# Fitting a helical minibinder to a DUF4188 domain-containing protein

This site on a DUF4188 domain-containing protein from Actinomycetes posed a mixed chemical problem: a largely helical stretch of alanines and prolines, with little side-chain surface to grip, was interspersed with arginines, aspartates and histidines. A binder had to cover the nonpolar parts while leaving the charged groups paired or in water.

Target sequence: MTMPVTHALDTSQGLVVFHVGMTIRKPHRPDLWAPVAAAMPRMLAELHRAKDAAAAGRGSDVGFLGASTLLGARGPWVVQYWRSVEHLYAYAHDADQEHLPAWRAFNRASRRHPDAVGIWHETYAVRPGGVETVYVGGARVGLGAAAGTVPVERRGRTARERLDGGGRLAPAS

Starting minibinder, 82 residues: NELEEVEKELKEAAKGLIALIIDLKELIKEYNEAKKRGNGEGSKEEVRALYQAIIILALAIIDAIDYYQKLVKKYERLKRKQ

All structures and outcomes here came from computational prediction, with no assay behind them. Each trial made one mutation in the best design so far, called the reference, and was compared with it. Residues belong to the binder unless identified as the target's.

## Trial 1: S43N

S43N, in helix 2, left computed binding about the same. Serine only grazed target D52, and asparagine, another small polar residue, did no more. The starting design remained the reference.

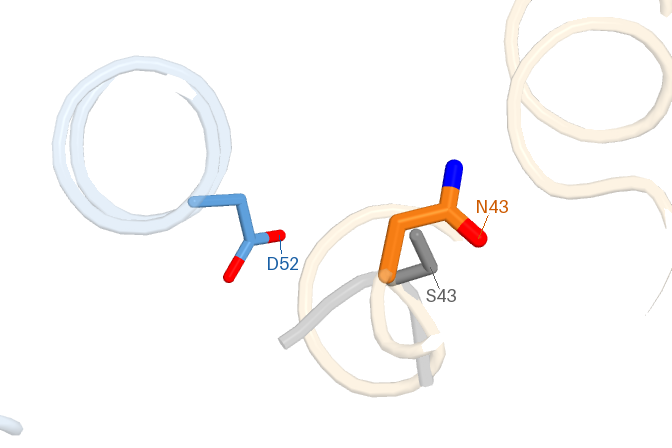
S43N beside target D52, with the old side chain in gray, the new one in orange and target residues in blue. Each close-up shows one of several predicted models, with close polar atoms joined by dashes; some don't hold up in repeat predictions, and the text doesn't count them.

## Trial 2: D23E

With D23E in helix 1, computed binding held steady, and the mutation was not kept. Both acids formed a salt bridge with target R42, whose flexible side chain could apparently accommodate either length.

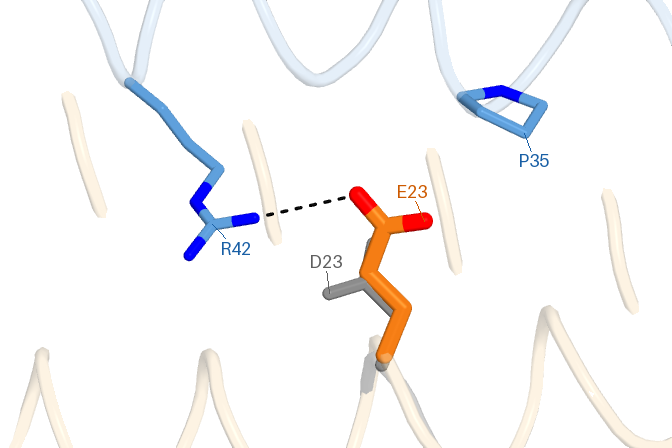
D23E with target P35 and R42.

## Trial 3: E45K

Computed binding went up with E45K in helix 2, which became the reference. Lysine lay against target H48, as glutamate had. Elsewhere, A49 gained contact with target P41 and A53 with target A38, while A60 lost target W33. The charge reversal made no new salt bridge, so the benefit may have come from how the helix settled.

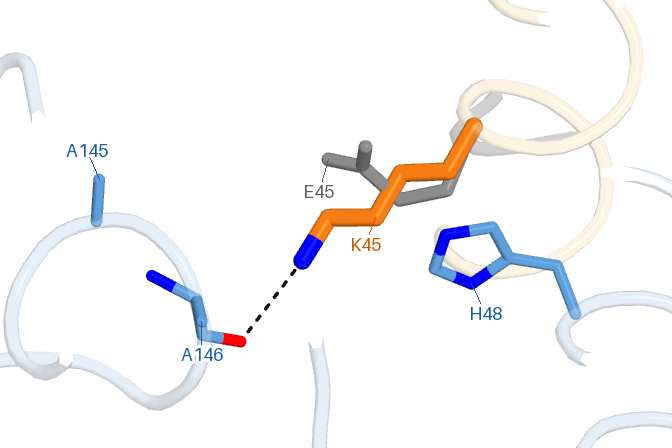
E45K with target H48, A145 and A146.

## Trial 4: A49T

A49T, in helix 2, sent computed binding sharply down and was discarded. Threonine retained alanine's contacts with target P41, L44 and A45, and Y67 gained a hydrogen bond to target R29. However, L20, A53 and L57 lost their respective contacts with target D31, A38 and A34. Threonine branches next to the backbone, which may have disturbed the close fit between helices.

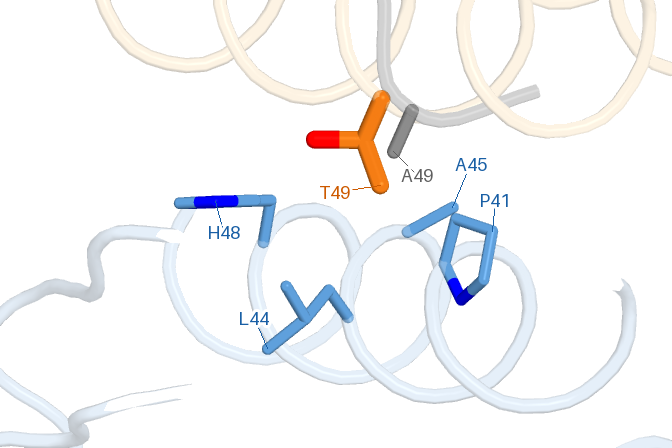
A49T among target P41, L44, A45 and H48.

## Trial 5: A49Q

A49Q raised computed binding and joined E45K in the reference. Glutamine touched the same target residues as alanine, P41, L44 and A45, so the contacts alone did not explain the gain. Its unbranched stem plausibly covered that patch more fully, suggesting that threonine's problem was shape or poor helix preference more than size.

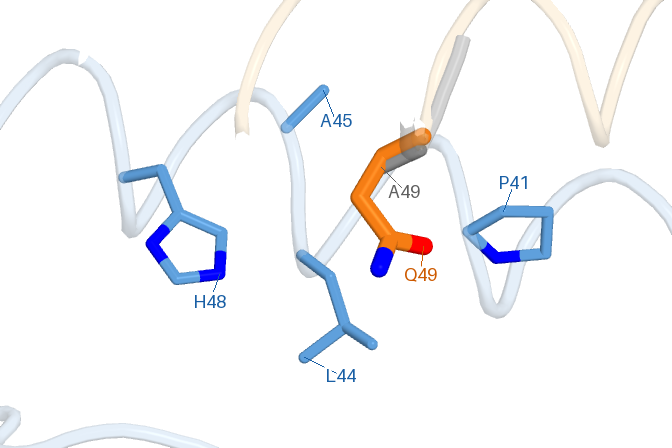
A49Q among target P41, L44, A45 and H48.

## Trial 6: A53R

Computed binding fell steeply with A53R in helix 2, and alanine stayed. Its methyl group had rested on target P41, whereas the arginine variant could not be placed reliably on the target. There was probably too little room for a long, charged side chain.

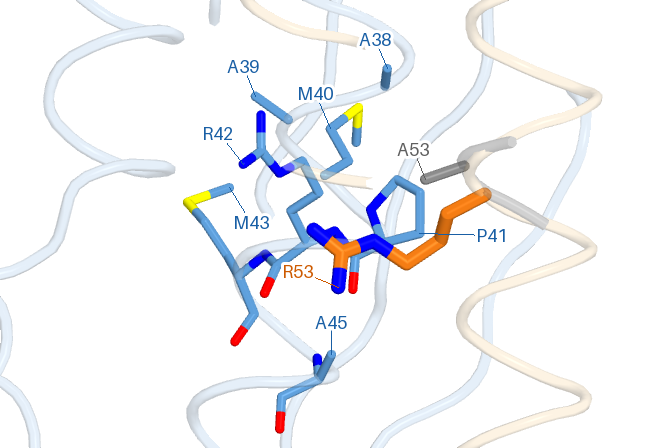
A53R laid onto the earlier design's pose, with target residues including A38, P41, R42 and A45.

## Trial 7: L20K

L20K, in helix 1, brought a large drop in computed binding and was rejected. Leucine had contacted target D31 and P35; with lysine, the binding geometry became uncertain. Any attraction to the aspartate apparently failed to make up for losing nonpolar packing against the proline.

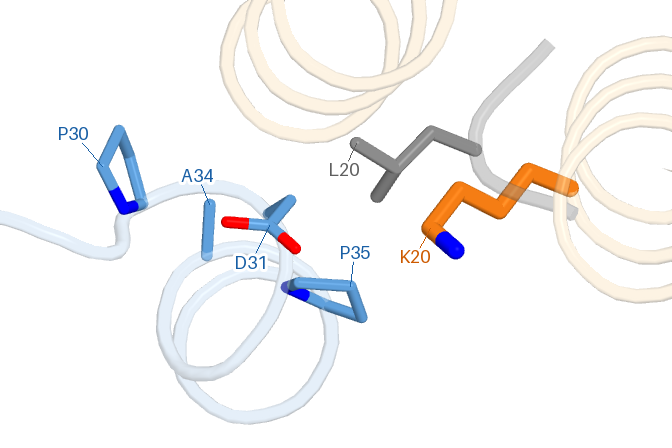
L20K with target P30, D31, A34 and P35.

## Trial 8: D63M

D63M, in helix 2, made no clear difference to computed binding and was not adopted. Methionine kept aspartate's contact with target P30 and also reached target W33. An extra nonpolar contact was therefore not enough to improve the design.

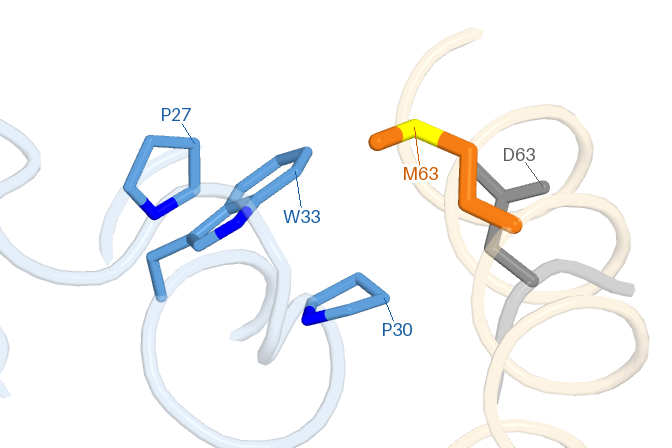
D63M with target P27, P30 and W33.

## Trial 9: A13V

With A13V in helix 1, computed binding went up, and the mutation was carried forward. Alanine had only brushed target D31, whereas valine packed against target R29. E9 gained a salt bridge to that arginine and Y67 reached target H28, although D23 lost its bridge to target R42. Valine may have supported the hydrocarbon stem of target R29 while E9 paired with its charged tip.

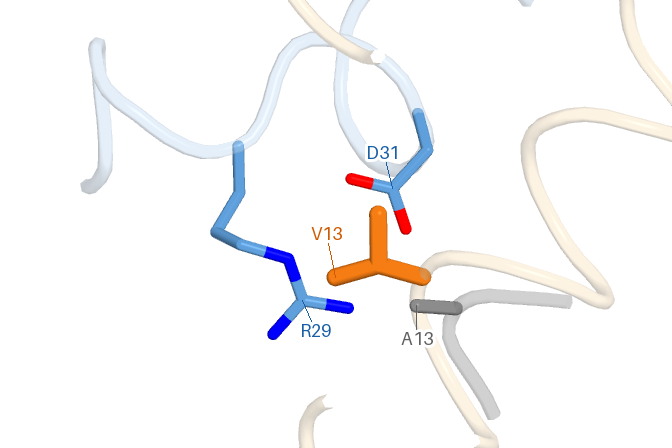
A13V beside target R29 and D31.

## Trial 10: E12F

E12F, in helix 1, lowered computed binding and was set aside. Glutamate had skimmed target R29 and D31, while phenylalanine lay against target L32, R108, R112 and H113. E5 and E9 gained salt bridges to target R112, and E9 a hydrogen bond to target H113. Yet V13, L20 and I56 lost their respective contacts with target R29, D31 and P41. Engaging the neighbouring patch seemed to come at the expense of the main site.

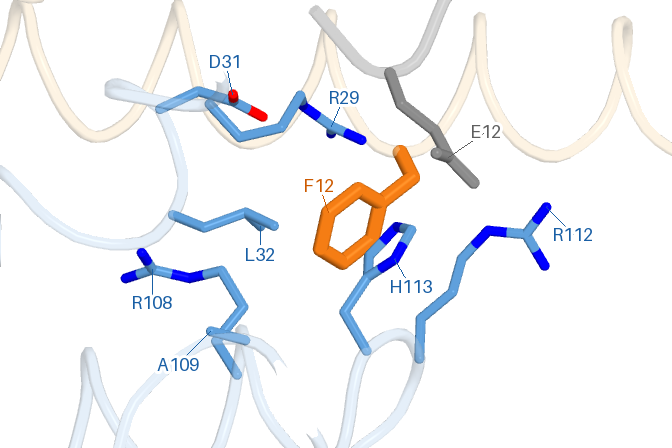
E12F with target residues including R29, D31, L32, R108, R112 and H113.

## Trial 11: V13N

Computed binding went far down with V13N, so valine was retained. Asparagine made only glancing contact with target R29 and D31, and the bridge from E9 to target R29 disappeared. Since it fared worse than both valine and the smaller alanine would suggest for its size, polarity or weak helix preference was the likely cause.

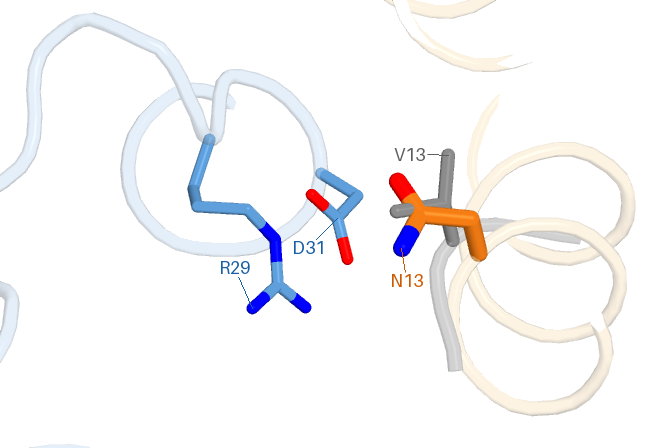
V13N beside target R29 and D31.

## Trial 12: I56R

I56R, in helix 2, cut computed binding heavily and was dropped. Isoleucine had covered target A37, A38 and P41. Arginine instead made a hydrogen bond to the backbone of target A37, and neighbouring L57 lost target A34 and A38. That polar bond appeared to be a poor exchange for nonpolar packing along the target helix.

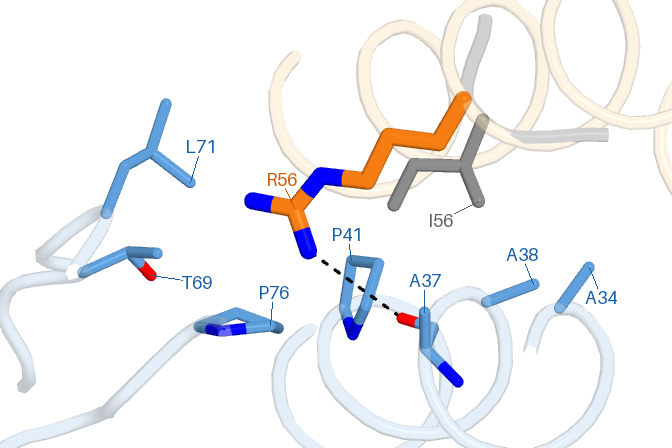
I56R with target residues including A34, A37, A38 and P41.

## Trial 13: A60W

A60W, in helix 2, drove computed binding down by a wide margin, leaving the reference unchanged. Alanine had scarcely met target P30 and A34. Tryptophan contacted target W33, A34, A37 and A38, but I56 lost the latter two and L20 lost target D31. The bulky ring probably acted as a wedge, displacing side chains that had fitted well.

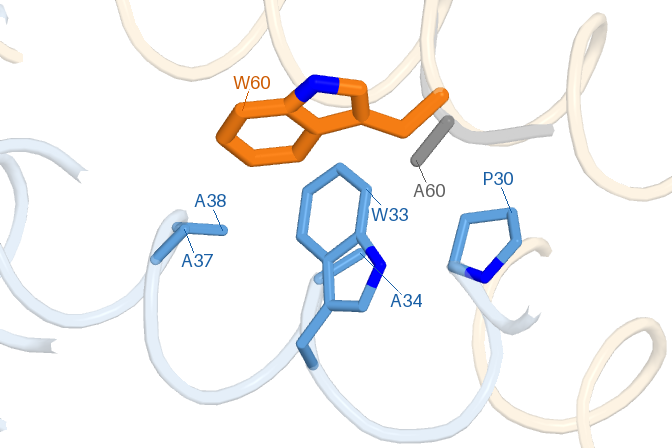
A60W with target P30, W33, A34, A37 and A38.

## Trial 14: E12Q

Computed binding was essentially unchanged by E12Q, which was not kept. Glutamine, like glutamate, only grazed target R29 and D31. The negative charge at this peripheral position thus seemed to contribute little.

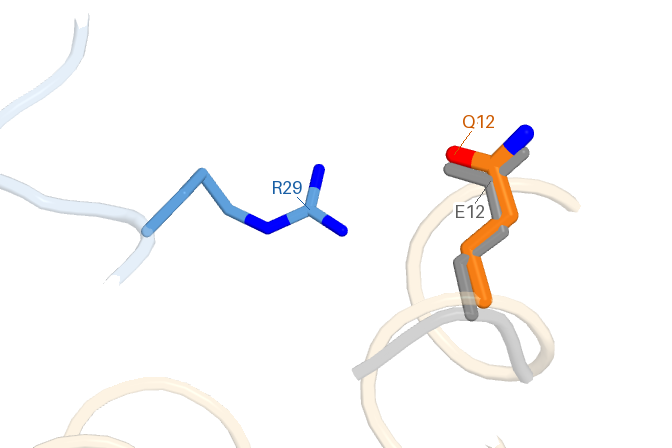
E12Q beside target R29.

## Trial 15: L27E

L27E, in helix 1, left computed binding level, and leucine stayed. Glutamate preserved the packing against target R42 and added a salt bridge to it. Meanwhile E30 lost its own bridge to that arginine and L57 lost target A34, so the new ion pair may simply have replaced an old one.

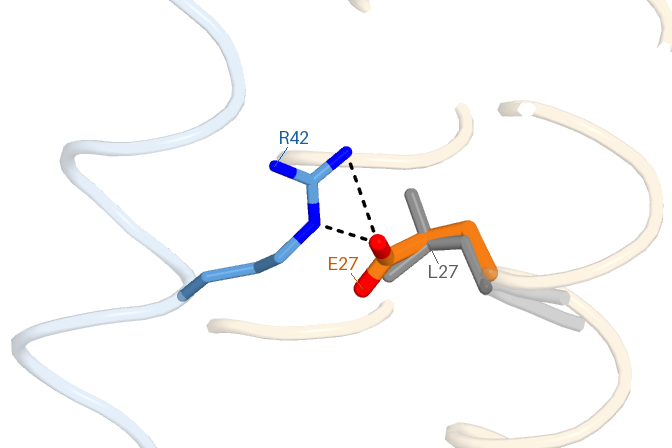
L27E beside target R42.

## Trial 16: N39K

N39K had no appreciable effect on computed binding and was not carried forward. Neither side chain at this loop position made lasting contact with the target, so the added charge had no evident partner there.

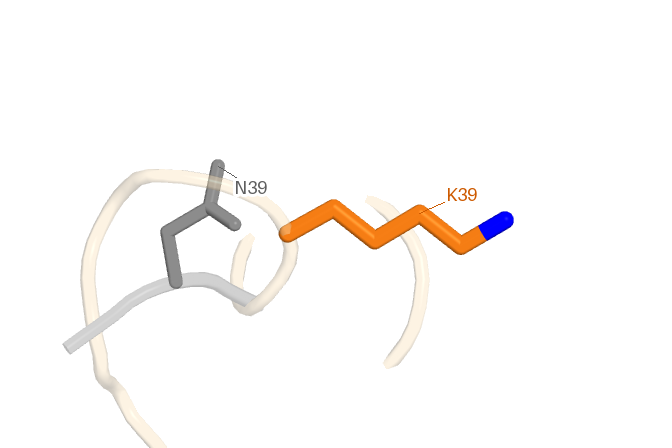
N39K, with the old binder laid onto the new pose and no target residue close enough to be drawn.

## Trial 17: L27Y

After L27Y, computed binding stayed about where it was, and the reference stood. Tyrosine kept leucine's contact with target R42 and added target A38, while L57 lost target A34 and D63 lost target P30. The gains and losses may have cancelled.

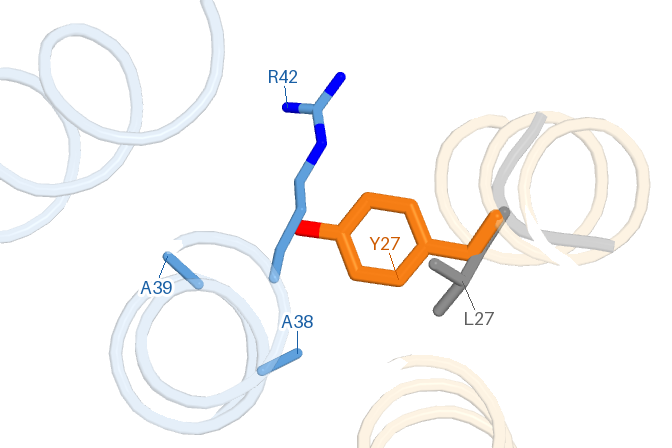
L27Y with target A38, A39 and R42.

## Trial 18: R37P

R37P, in helix 1, moved computed binding neither clearly up nor down and was not adopted. Arginine had lain against target R49, bringing two positive charges together, while proline made no stable contact. Relief from repulsion may have balanced the lost packing.

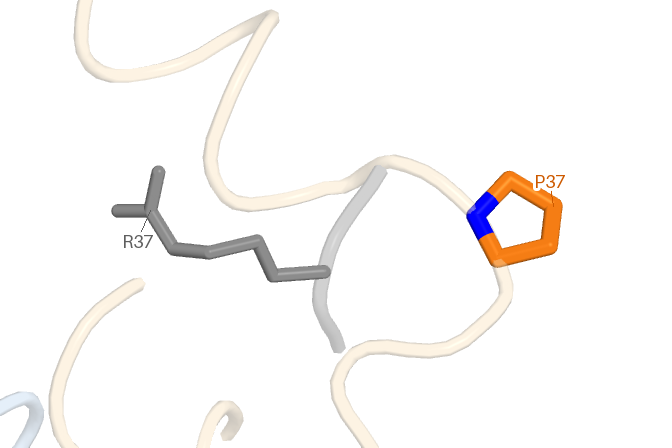
R37P, with the old binder laid onto the new pose and no target residue near enough to be shown.

## The final design: A13V/E45K/A49Q

The best design was A13V/E45K/A49Q. Its computed binding was far above that of the start, and its interface was predicted with confidence.

Final sequence: NELEEVEKELKEVAKGLIALIIDLKELIKEYNEAKKRGNGEGSKKEVRQLYQAIIILALAIIDAIDYYQKLVKKYERLKRKQ

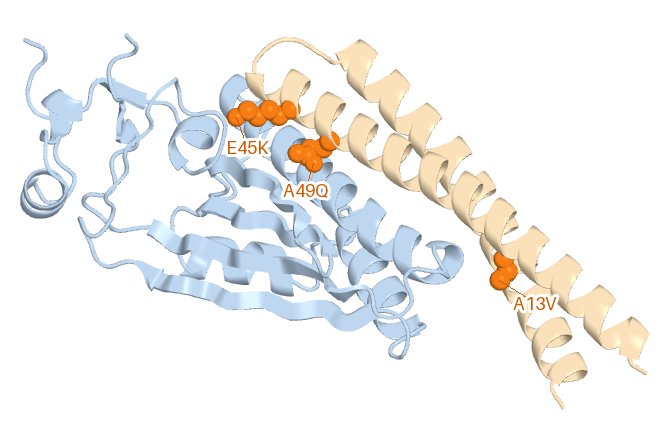
The whole final complex, with the target in pale blue, the binder in pale orange and the A13V/E45K/A49Q side chains as orange spheres.

## What this target wanted from a binder

The predictions favored a close, nonpolar fit along the target's alanines and prolines. L20 covered target P35, A53 sat on target P41, and I56 and L57 together spanned target A34, A37, A38 and P41. This pointed to aliphatic side chains at positions 20 and 56 and small ones at 53 and 60, although each was tested with only one drastic replacement, and L57 was never varied.

The gains came on either side of that core. Near target R29, the predictions preferred nonpolar valine at position 13, accompanied by a salt bridge from E9. Toward the other end, they preferred glutamine at 49 against target P41, L44 and A45, and lysine over glutamate at 45 beside target H48. Positions 23, 27, 37, 39, 43 and 63 tolerated the mutations tried without benefit.

The changes to avoid were long, positively charged side chains at 20, 53 or 56, threonine at 49, asparagine at 13, and large aromatic rings at 12 or 60. Those rings made new contacts while established ones were lost, and the predictions favored keeping the existing packing intact.